User: One aspartate stands out on the binding site of this target, the RICIN domain-containing protein from Clostridium perfringens: it sits in a loop, carries a negative charge, and has greasy neighbours close by. An antibody Fv is modelled against that site. Here are the starting sequences.
Target: MFLNKNEKNQEWLFKYHPSKDAYTIASVYDPRIVLALNVLGDPENVVVSSFAGNIIEQFWKLEQNPDGYFIIKSAKNENLVIDIQRNDPSNENNIKVYQRKYSNNSNQKFKFSK
Starting antibody, heavy and light chains: VH: DVQLQESGPGLVKPSQSLSLTCSVTGYSLPGWYQDNWIRQFPGNKLEWMGYILDNGSISYNPSLKNRVSITRDTSKNQFFLKLNSVTAEDTARYYCTRIEGLEDYWGQGTLVTVSA VL: DIVMTQSQKFMSTSVGDRVSITCKASQNINDHLAWYQQKPGQSPKLLIYSASTRYTGVPDRFTGSGSGTDFTLTINNMKSEDLADYFCQQLKSRPRTFGAGTKLELK

A model of the two together, with the target as the first chain:
């Protein structure tokens, strides 16, 4: 499963983990590198990190809305969702977490392409 | 793995500036990282001095009252600490650290003594 | 600034014991707490982050617990190599602040 919001540089591999009921989100270029909630850095945000198997910060939950778009929630804190700053996911430094919004939230909604 | 090494003068006179270099080597993950200076006083108290992020954003401990500056030379994979107007109270072991991904890397620390 | 208090400066223990080191924050820091181990002549080494998550390579005899203001680092089956200084650190707000440390000593 790929998340593609723009160019090919933004393709990510979603892998379901039944034991966690959650996904890892891996780089298509190096699947050992996954998105994580960075609880060590300031501010708390999304970083890439080496997959370690049992670190909750590397897991994400998908919620599909009635409009067919997905919200990607941190498994560690489901009130934090992936948020694309400037609506430009081509720079991975624009991939952040933010408190979930229920309006004006186009930067927190995702549609999967094939 | 990332390795960090502090370097700079071990003795600094009062009222002068302390300048340290952190040299970063080894394999780094792409993307976000946070480079910090942390010092440890006699008696073991630890103090976070500030950071510089991969995007150049800087934050300083307000207790240092604008005496501190942190800069970087990405072409040499180095970052720097400058602390102005030092006194004997600035005598400490100075560490550079890097957070990248969910990894926490520390240098060995360098002792800086402020003495006439 | 958030003040981190480690009320025990020294703790006496024996090999094989279960040891608990406490840390109290002056205000709510949720689970944004780290524990560091420092042996003589070495830099601090991260043991626990997010109050209870073990850092890579840390033995499972080290466990962290607590949230809010009261936190505990527990060492089960204490070993001689665990004799060190232990510091807590809050990561909730800047400046990041450390406790004054707890030194484990043999009885």
């Amino acid at each position: 499963m790929f998340l593609n919001k723009n160019e090919k540089n933004q393709e990510w591999l979603f892998k379901y983990h039944p034991s966690k009921d959650a996904y890892t989100i891996a780089s298509v270029y190096d699947p050992r590198i996954v998105l994580a909630l960075n609880v060590l850095g300031d501010p708390e945000n999304v970083v890439v990190s080496s997959f370690a198997g049992n670190i909750i910060e590397q897991f994400w939950k998908l919620e599909q809305n009635p409009d067919g778009y997905f919200i990607i929630k941190s498994a560690k804190n489901e009130n934090l969702v992936i948020d694309i700053q400037r609506n430009d996911p081509s720079n991975e430094n624009n991939i952040k977490v933010y408190q979930r919004k229920y309006s004006n939230n186009s930067n927190q909604k995702f549609k999967f392409s094939k | 793995d990332v390795q960090l090494q502090e370097s700079g003068p071990g003795l600094v006179k009062p009222s002068q500036s302390l300048s340290l270099t952190c040299s970063v080597t080894g394999y780094s993950l792409p993307g976000w990282y946070q480079d910090n200076w942390i010092r440890q006083f006699p008696g073991n108290k630890l103090e976070w001095m500030g950071y510089i992020l991969d995007n150049g954003s800087i934050s300083y401990n307000p207790s240092l009252k604008n005496r501190v500056s942190i800069t970087r030379d990405t072409s040499k994979n180095q970052f720097f600490l400058k602390l102005n107007s030092v006194t004997a109270e600035d005598t400490a072991r100075y560490y550079c650290t890097r957070i990248e991904g969910l990894e926490d890397y520390w240098g060995q620390g360098t002792l800086v003594t402020v003495s006439a | 600034d958030i003040v981190m208090t480690q009320s025990q400066k020294f703790m006496s223990t024996s090999v094989g014991d279960r040891v608990s080191i406490t840390c109290k924050a002056s205000q709510n820091i949720n689970d944004h707490l780290a524990w560091y181990q420092q042996k003589p002549g070495q830099s601090p080494k991260l043991l626990i982050y997010s109050a209870s998550t073990r850092y890579t390579g840390v033995p499972d005899r080290f466990t962290g617990s607590g949230s809010g203001t009261d936190f505990t680092l527990t060492i089960n089956n204490m070993k001689s190599e665990d004799l060190a200084d232990y510091f807590c650190q809050q990561l909730k707000s800047r400046p990041r602040t450390f406790g004054a440390g707890t030194k484990l000593e043999l009885k």
What holds the two together at the outset?

Advisor: Structures and binding effects alike are computed here; no laboratory has measured any of them. Residues are numbered straight along each chain as shown.

The aspartate is the target's Asp42. Light-chain Arg94 forms a salt bridge with it, and heavy-chain Tyr51 hydrogen-bonds to it. Beside it, the target's Leu40 is covered by heavy-chain Ile99 and light-chain Leu46, Tyr49 and Leu91. Heavy-chain Trp32 lies against the target's Asn38, Gly41 and Val47. At the edge, light-chain Asp31 pairs with the target's Lys76. Each candidate changes the best design so far, which is the current lead.

User: Take light-chain Ser50Gly, in CDR-L2. The swap removes a small hydroxyl side chain. How does that candidate fare?

Advisor: It is a far poorer predicted binder, so the starting design stays the current lead. Ser50 hydrogen-bonds to the target's Glu57. Glycine has no side chain to do the same, which probably matters, though the model gives no reliable placement for the new residue.

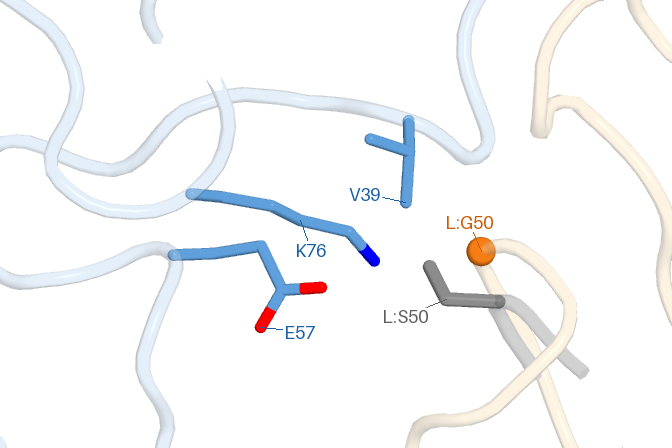
Close-up of light-chain Ser50Gly, with the old side chain gray, the new one orange and the target's Val39, Glu57 and Lys76 blue. The close-ups each come from a single predicted structure, whose polar contacts are dashed; the text goes by what most predictions agree on, which may be fewer bonds.

User: Next is heavy-chain Leu102Phe, in CDR-H3, which trades a branched aliphatic side chain for a larger aromatic one.

Advisor: This candidate scores below the current lead and is dropped. Leu102 rests against the target's Ala36. Where the phenylalanine goes is uncertain in the model; its extra bulk may be hard to fit, but no contact confirms that.

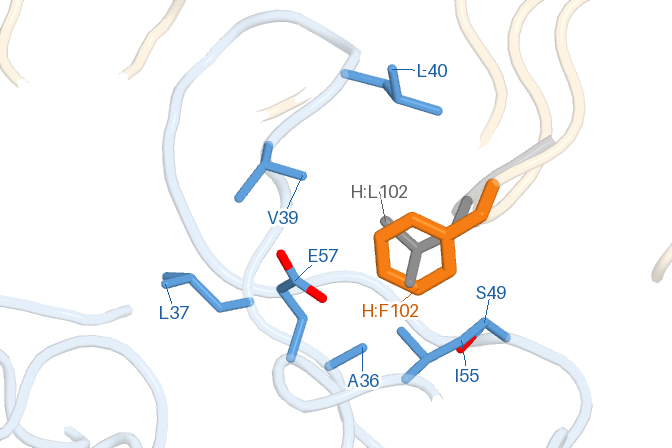
Close-up of heavy-chain Leu102Phe, with the target's Ala36, Leu37, Val39, Leu40, Ser49, Ile55 and Glu57.

User: And heavy-chain Leu102Ser at the same position, a small polar residue instead?

Advisor: By the model, it is much less likely to bind, and the lead is unchanged. Serine is too short and too polar to replace leucine's greasy contact with the target's Ala36, a likely reason for the large drop. Its own position is not predicted with confidence.

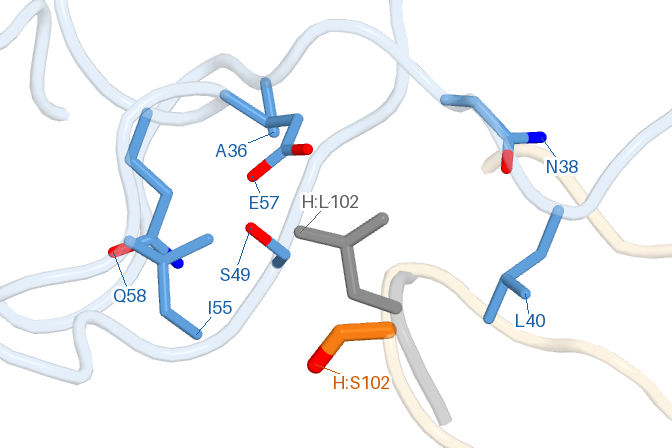
Close-up of heavy-chain Leu102Ser, the variant laid onto the earlier design's pose, with the target's Ala36, Asn38, Leu40, Ser49, Ile55, Glu57 and Gln58.

User: Consider heavy-chain Gly31Leu, in CDR-H1. The swap puts a greasy side chain where there was none.

Advisor: It is expected to reduce affinity, and the current lead stands. Gly31 only grazes the target's Asn93, so little contact was there to lose. Perhaps the added side chain is poorly accommodated, but the model cannot place it clearly enough to tell.

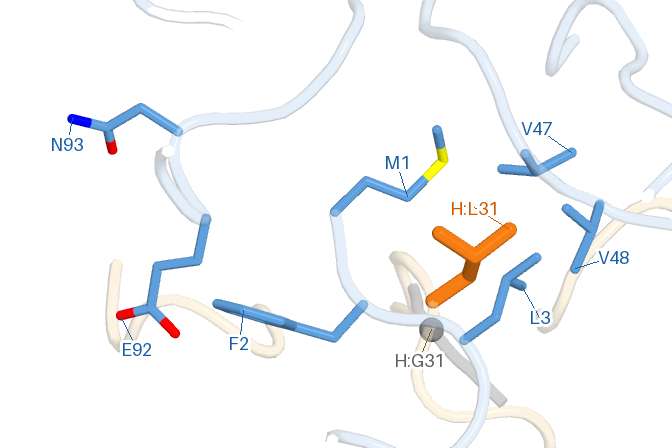
Close-up of heavy-chain Gly31Leu, with the target's Met1, Phe2, Leu3, Val47, Val48, Glu92 and Asn93.

User: What about heavy-chain Gly31Asp, which adds a negative charge there?

Advisor: The predicted loss is large, and this candidate is also set aside. Again the glycine's slight touch on the target's Asn93 is all there was, and the new side chain has no dependable position. The target's Glu92 is nearby in the sequence, so repulsion between like charges is possible, on top of whatever makes leucine unwelcome.

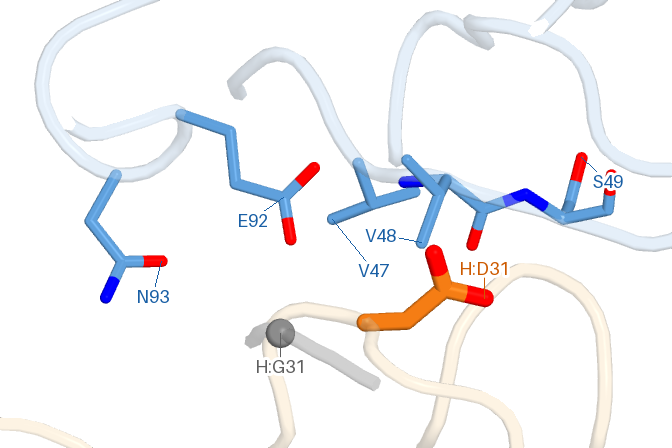
Close-up of heavy-chain Gly31Asp, the variant laid onto the earlier design's pose, with the target's Val47, Val48, Ser49, Glu92 and Asn93.

User: Now light-chain Leu91Tyr, in CDR-L3: an aromatic ring with a hydroxyl in place of an aliphatic side chain.

Advisor: The model separates it hardly at all from the current lead, which is kept. Both residues cover the target's Leu40, and a tyrosine ring can plausibly do that about as well as leucine. Neighbouring light-chain Leu46 loses its own contact with Leu40.

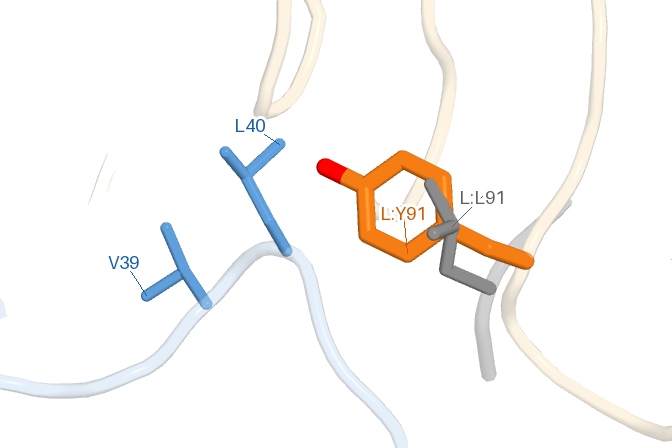
Close-up of light-chain Leu91Tyr, with the target's Val39 and Leu40.

User: Heavy-chain Gly56Asp is in CDR-H2. It gives a bare position a negatively charged side chain.

Advisor: This one is a better predicted binder, and it becomes the current lead. The contacts do not say why: neither the glycine nor the aspartate has a steady contact with the target.

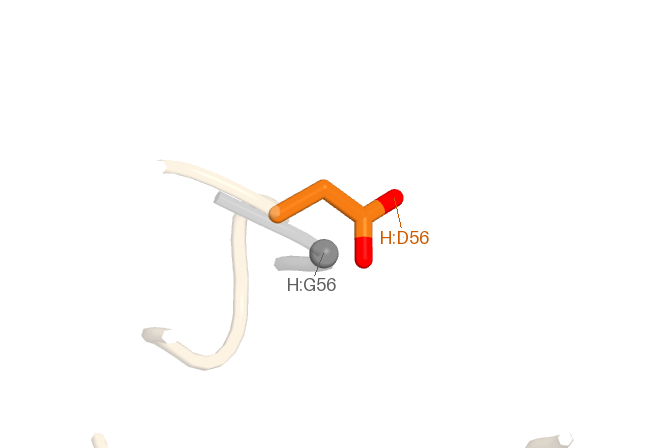
Close-up of heavy-chain Gly56Asp, where no target residue is close enough to be drawn.

User: On that lead, try light-chain His32Leu, in CDR-L1, a polar ring exchanged for a greasy chain.

Advisor: The candidate scores below the current lead, so histidine stays. His32 lightly touches the target's Glu44, while the leucine moves onto the target's Val39. That greasy contact does not pay off in the prediction, possibly because leucine offers nothing polar to the acidic Glu44.

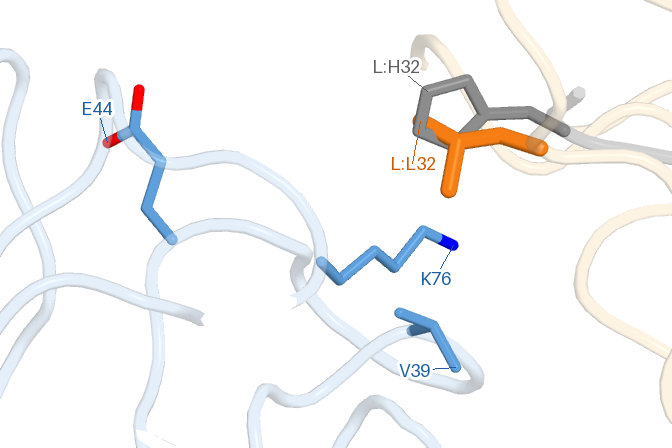
Close-up of light-chain His32Leu, with the target's Val39, Glu44 and Lys76.

User: Heavy-chain Glu103Gln, in CDR-H3, keeps nearly the same size but removes a negative charge.

Advisor: It is more likely to bind, by the model, and takes over as the current lead. Before and after, residue 103 makes only slight contact with the target's Leu40. The target's site is rich in acidic residues, so shedding a negative charge may ease repulsion.

The whole pose also shifts. Heavy-chain Trp32 gains a backbone-to-backbone hydrogen bond with the target's Val48, and light-chain His32 settles on the target's Pro43. In exchange, heavy-chain Gln34 gives up its hydrogen bond to the backbone of Asp42, light-chain Arg96 its bond to the backbone of Leu40, and heavy-chain Leu102 its contact with Ala36.

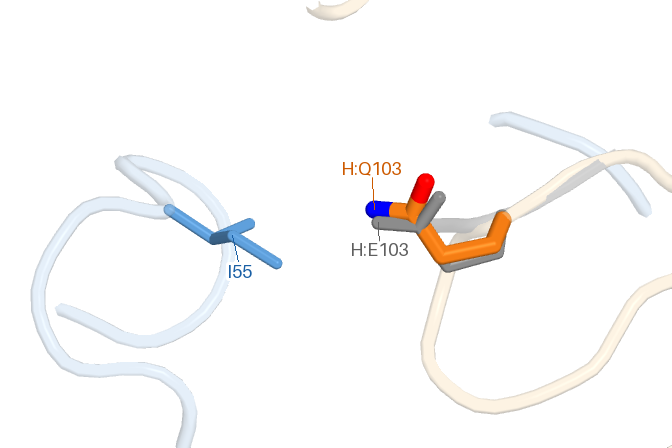
Close-up of heavy-chain Glu103Gln, the old binder laid onto the new pose, with the target's Ile55.

User: Light-chain Tyr49Phe is a framework swap that removes only a hydroxyl.

Advisor: It is a poorer predicted binder, and tyrosine is retained. In the current lead, Tyr49 lies on the target's Val39 and Leu40 and hydrogen-bonds to Glu57. Phenylalanine keeps the greasy contacts but cannot make that bond, a likely part of the loss. Light-chain Ser50 picks up a bond to Glu57 instead, yet heavy-chain Leu29, Pro30 and Trp32 each lose a contact elsewhere.

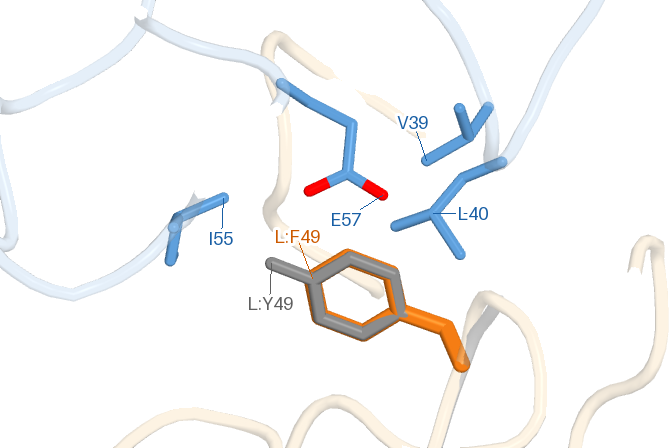
Close-up of light-chain Tyr49Phe, the old binder laid onto the new pose, with the target's Val39, Leu40, Ile55 and Glu57.

User: Then heavy-chain Leu29Phe, in CDR-H1, a larger and aromatic side chain.

Advisor: The swap is expected to reduce affinity and is not carried forward. Both residues rest on the target's Ser50, so the listed contact does not explain the result. The ring's greater bulk is one possibility.

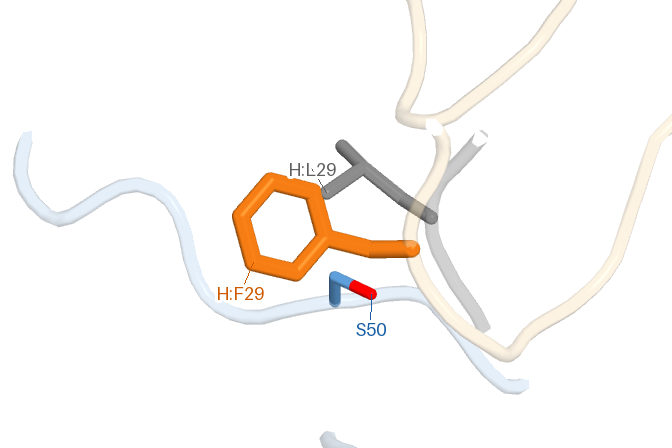
Close-up of heavy-chain Leu29Phe, with the target's Ser50.

User: Light-chain Arg94Asn, in CDR-L3, replaces a long positive side chain with a short neutral one.

Advisor: By the model, this candidate is less likely to bind, and the arginine remains. Its salt bridge with the target's Asp42 becomes a hydrogen bond. Asparagine has no charge to set against the aspartate, which probably weakens the pairing. The pose shifts too, and light-chain Arg96 loses its own salt bridge with Asp42, so the effect may not be purely local.

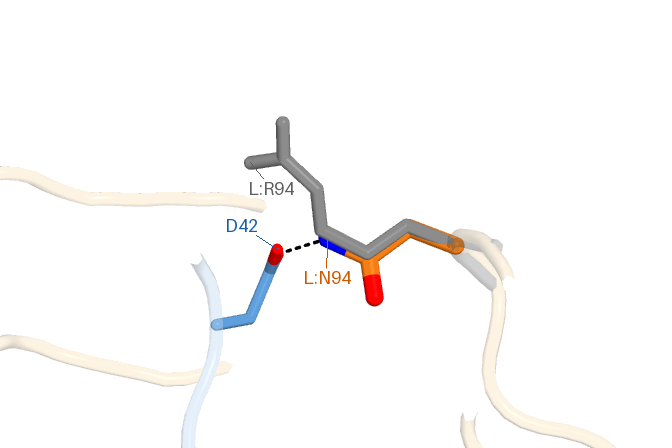
Close-up of light-chain Arg94Asn, the old binder laid onto the new pose, with the target's Asp42.

User: How about light-chain Thr53Tyr, in CDR-L2, a small side chain enlarged to an aromatic one?

Advisor: It comes out level with the current lead, which is kept. Threonine scarcely reaches the target's Lys76, whereas tyrosine lies against it. The added contact brings no predicted benefit, and nothing in the contacts shows why.

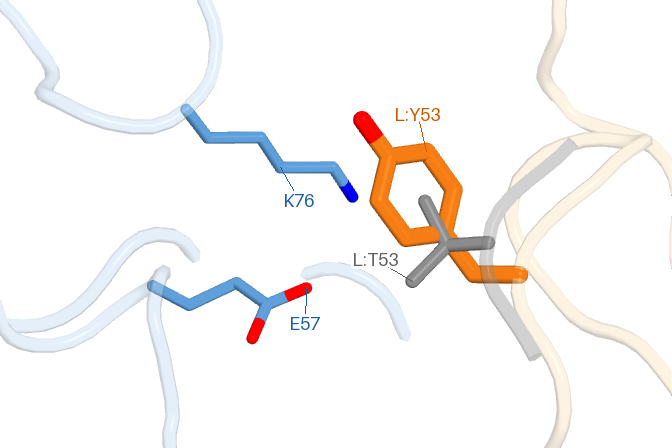
Close-up of light-chain Thr53Tyr, with the target's Glu57 and Lys76.

User: Heavy-chain Gln34His, in CDR-H1, swaps a flexible amide for a ring that is still polar.

Advisor: It scores far below the current lead and goes no further. That is surprising from the contacts: Gln34 just brushes the target's Gly41, while the histidine hydrogen-bonds to Asn38 and sits against Gly41 and Asp42. The pose shifts, and heavy-chain Trp32 leaves Asn38 but reaches Val46 and Val48. These changes do not account for so large a loss.

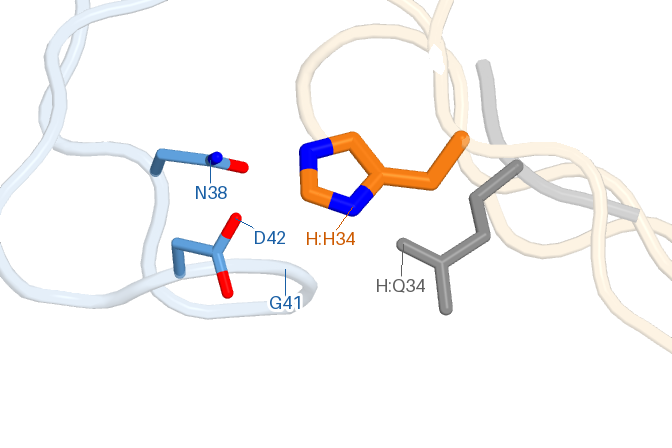
Close-up of heavy-chain Gln34His, with the target's Asn38, Gly41 and Asp42.

User: Heavy-chain Leu29Val shortens the CDR-H1 side chain but keeps it aliphatic.

Advisor: No real change is predicted, so the current lead holds its place. Valine rests on the target's Ser50 just as leucine does. Taken with the phenylalanine result, this suggests that a modest aliphatic side chain suits the spot.

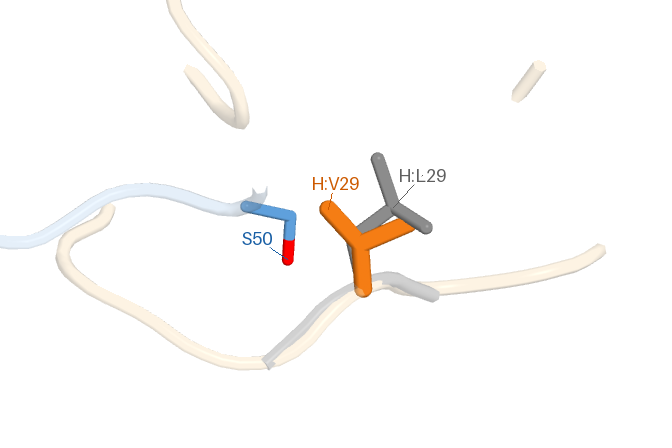
Close-up of heavy-chain Leu29Val, with the target's Ser50.

User: Back in the light-chain framework, Tyr49Val removes both the ring and the hydroxyl.

Advisor: This is a poorer predicted binder than the current lead, and it is rejected. Valine still touches the target's Val39 but loses Leu40 and the hydrogen bond to Glu57; it is smaller and has no polar group to offer. Light-chain Asp31 now pairs with Lys76 but also comes close to Glu57, a like charge.

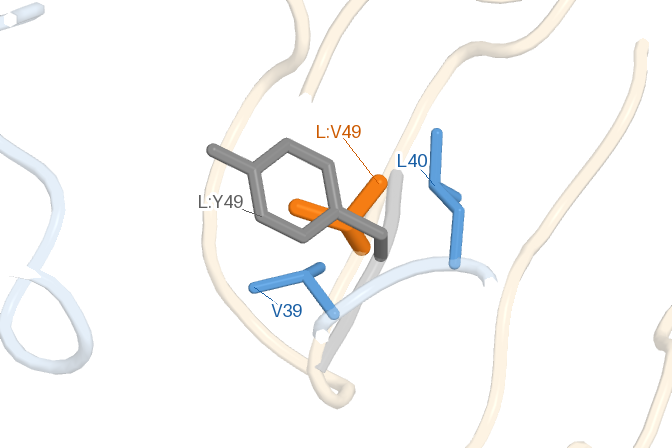
Close-up of light-chain Tyr49Val, the old binder laid onto the new pose, with the target's Val39 and Leu40.

User: Heavy-chain Gln34Ala cuts the CDR-H1 amide down to a methyl group.

Advisor: A large drop is predicted, and glutamine stays. Alanine cannot offer the amide's polar groups, but Gln34 has only a faint contact with the target's Gly41 in the current lead, and the alanine is not confidently placed. The size of the loss is therefore unexplained.

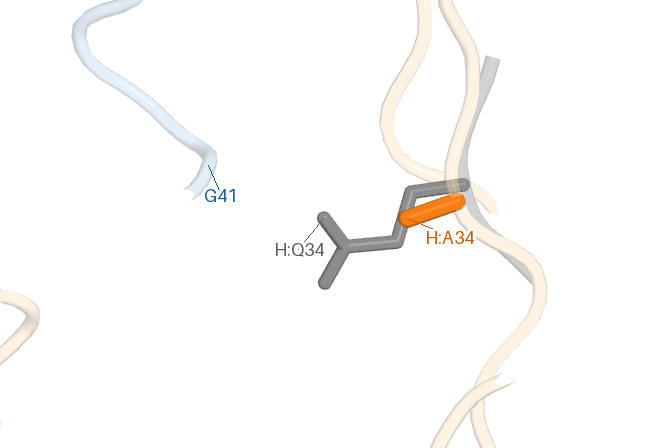
Close-up of heavy-chain Gln34Ala, the variant laid onto the earlier design's pose, with the target's Gly41.

User: Light-chain Arg96Lys, in CDR-L3, exchanges one positively charged side chain for another.

Advisor: It scores above the current lead and replaces it. Arg96 lies on the target's Asp42 and forms a salt bridge with it. Lysine keeps the salt bridge and adds a hydrogen bond to the backbone of Gly41, which may account for the gain. Light-chain Leu46 also regains the target's Leu40.

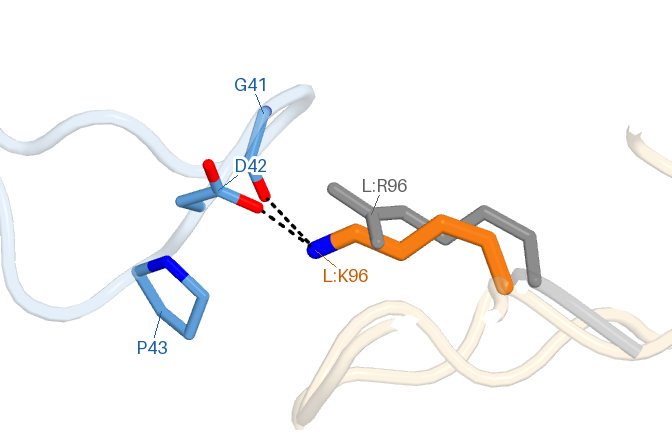
Close-up of light-chain Arg96Lys, with the target's Gly41, Asp42 and Pro43.

User: Which design is the overall best, then?

Advisor: The one just reached, which combines heavy-chain Gly56Asp + Glu103Gln with light-chain Arg96Lys. It is predicted to bind far better than the starting design, though its modelled interface earns only moderate confidence.
Final antibody, heavy and light chains: VH: DVQLQESGPGLVKPSQSLSLTCSVTGYSLPGWYQDNWIRQFPGNKLEWMGYILDNDSISYNPSLKNRVSITRDTSKNQFFLKLNSVTAEDTARYYCTRIEGLQDYWGQGTLVTVSA VL: DIVMTQSQKFMSTSVGDRVSITCKASQNINDHLAWYQQKPGQSPKLLIYSASTRYTGVPDRFTGSGSGTDFTLTINNMKSEDLADYFCQQLKSRPKTFGAGTKLELK

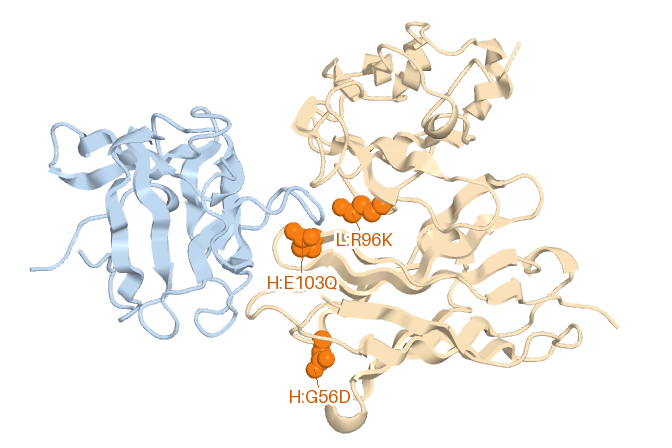
The whole final complex, target pale blue and binder pale orange, with the side chains that differ from the start as orange spheres.

User: What does this target want from a binder?

Advisor: The predictions favor positive charge facing the target's Asp42. Light-chain position 94 does better with arginine than with neutral asparagine, and position 96 better with lysine than with arginine. Heavy-chain Tyr51 also bonds to Asp42, but no swap tests it.

Around the target's Val39 and Leu40, they favor greasy cover with a polar group at its edge. Light-chain position 49 wants tyrosine: phenylalanine and valine both fall short. Position 91 accepts leucine or tyrosine. Heavy-chain Trp32 and Ile99 and light-chain Leu46 contribute contacts too, though they are never varied.

On the heavy chain, position 102 favors leucine over bulkier phenylalanine and, more strongly, over polar serine. Position 29 takes leucine or valine but not phenylalanine. Position 31 is best left as glycine, with aspartate worse than leucine. Position 34 needs its glutamine, for reasons the contacts leave open.

On the light chain, position 50 should keep serine's hydroxyl, which bonds to Glu57 at the start and to Lys76 in the final model. Position 32 favors histidine over leucine, and position 53 tolerates threonine or tyrosine.

Negative charge needs care. Removing it at heavy-chain position 103 helps in the predictions, and adding it at position 31 hurts badly, yet aspartate at position 56 helps without touching the target. The things to avoid are losing the positive charge opposite Asp42, stripping the hydroxyls at light-chain positions 49 and 50, and crowding CDR-H1. An extra contact alone is no guarantee: histidine at heavy-chain position 34 gains several and still fares far worse in the model.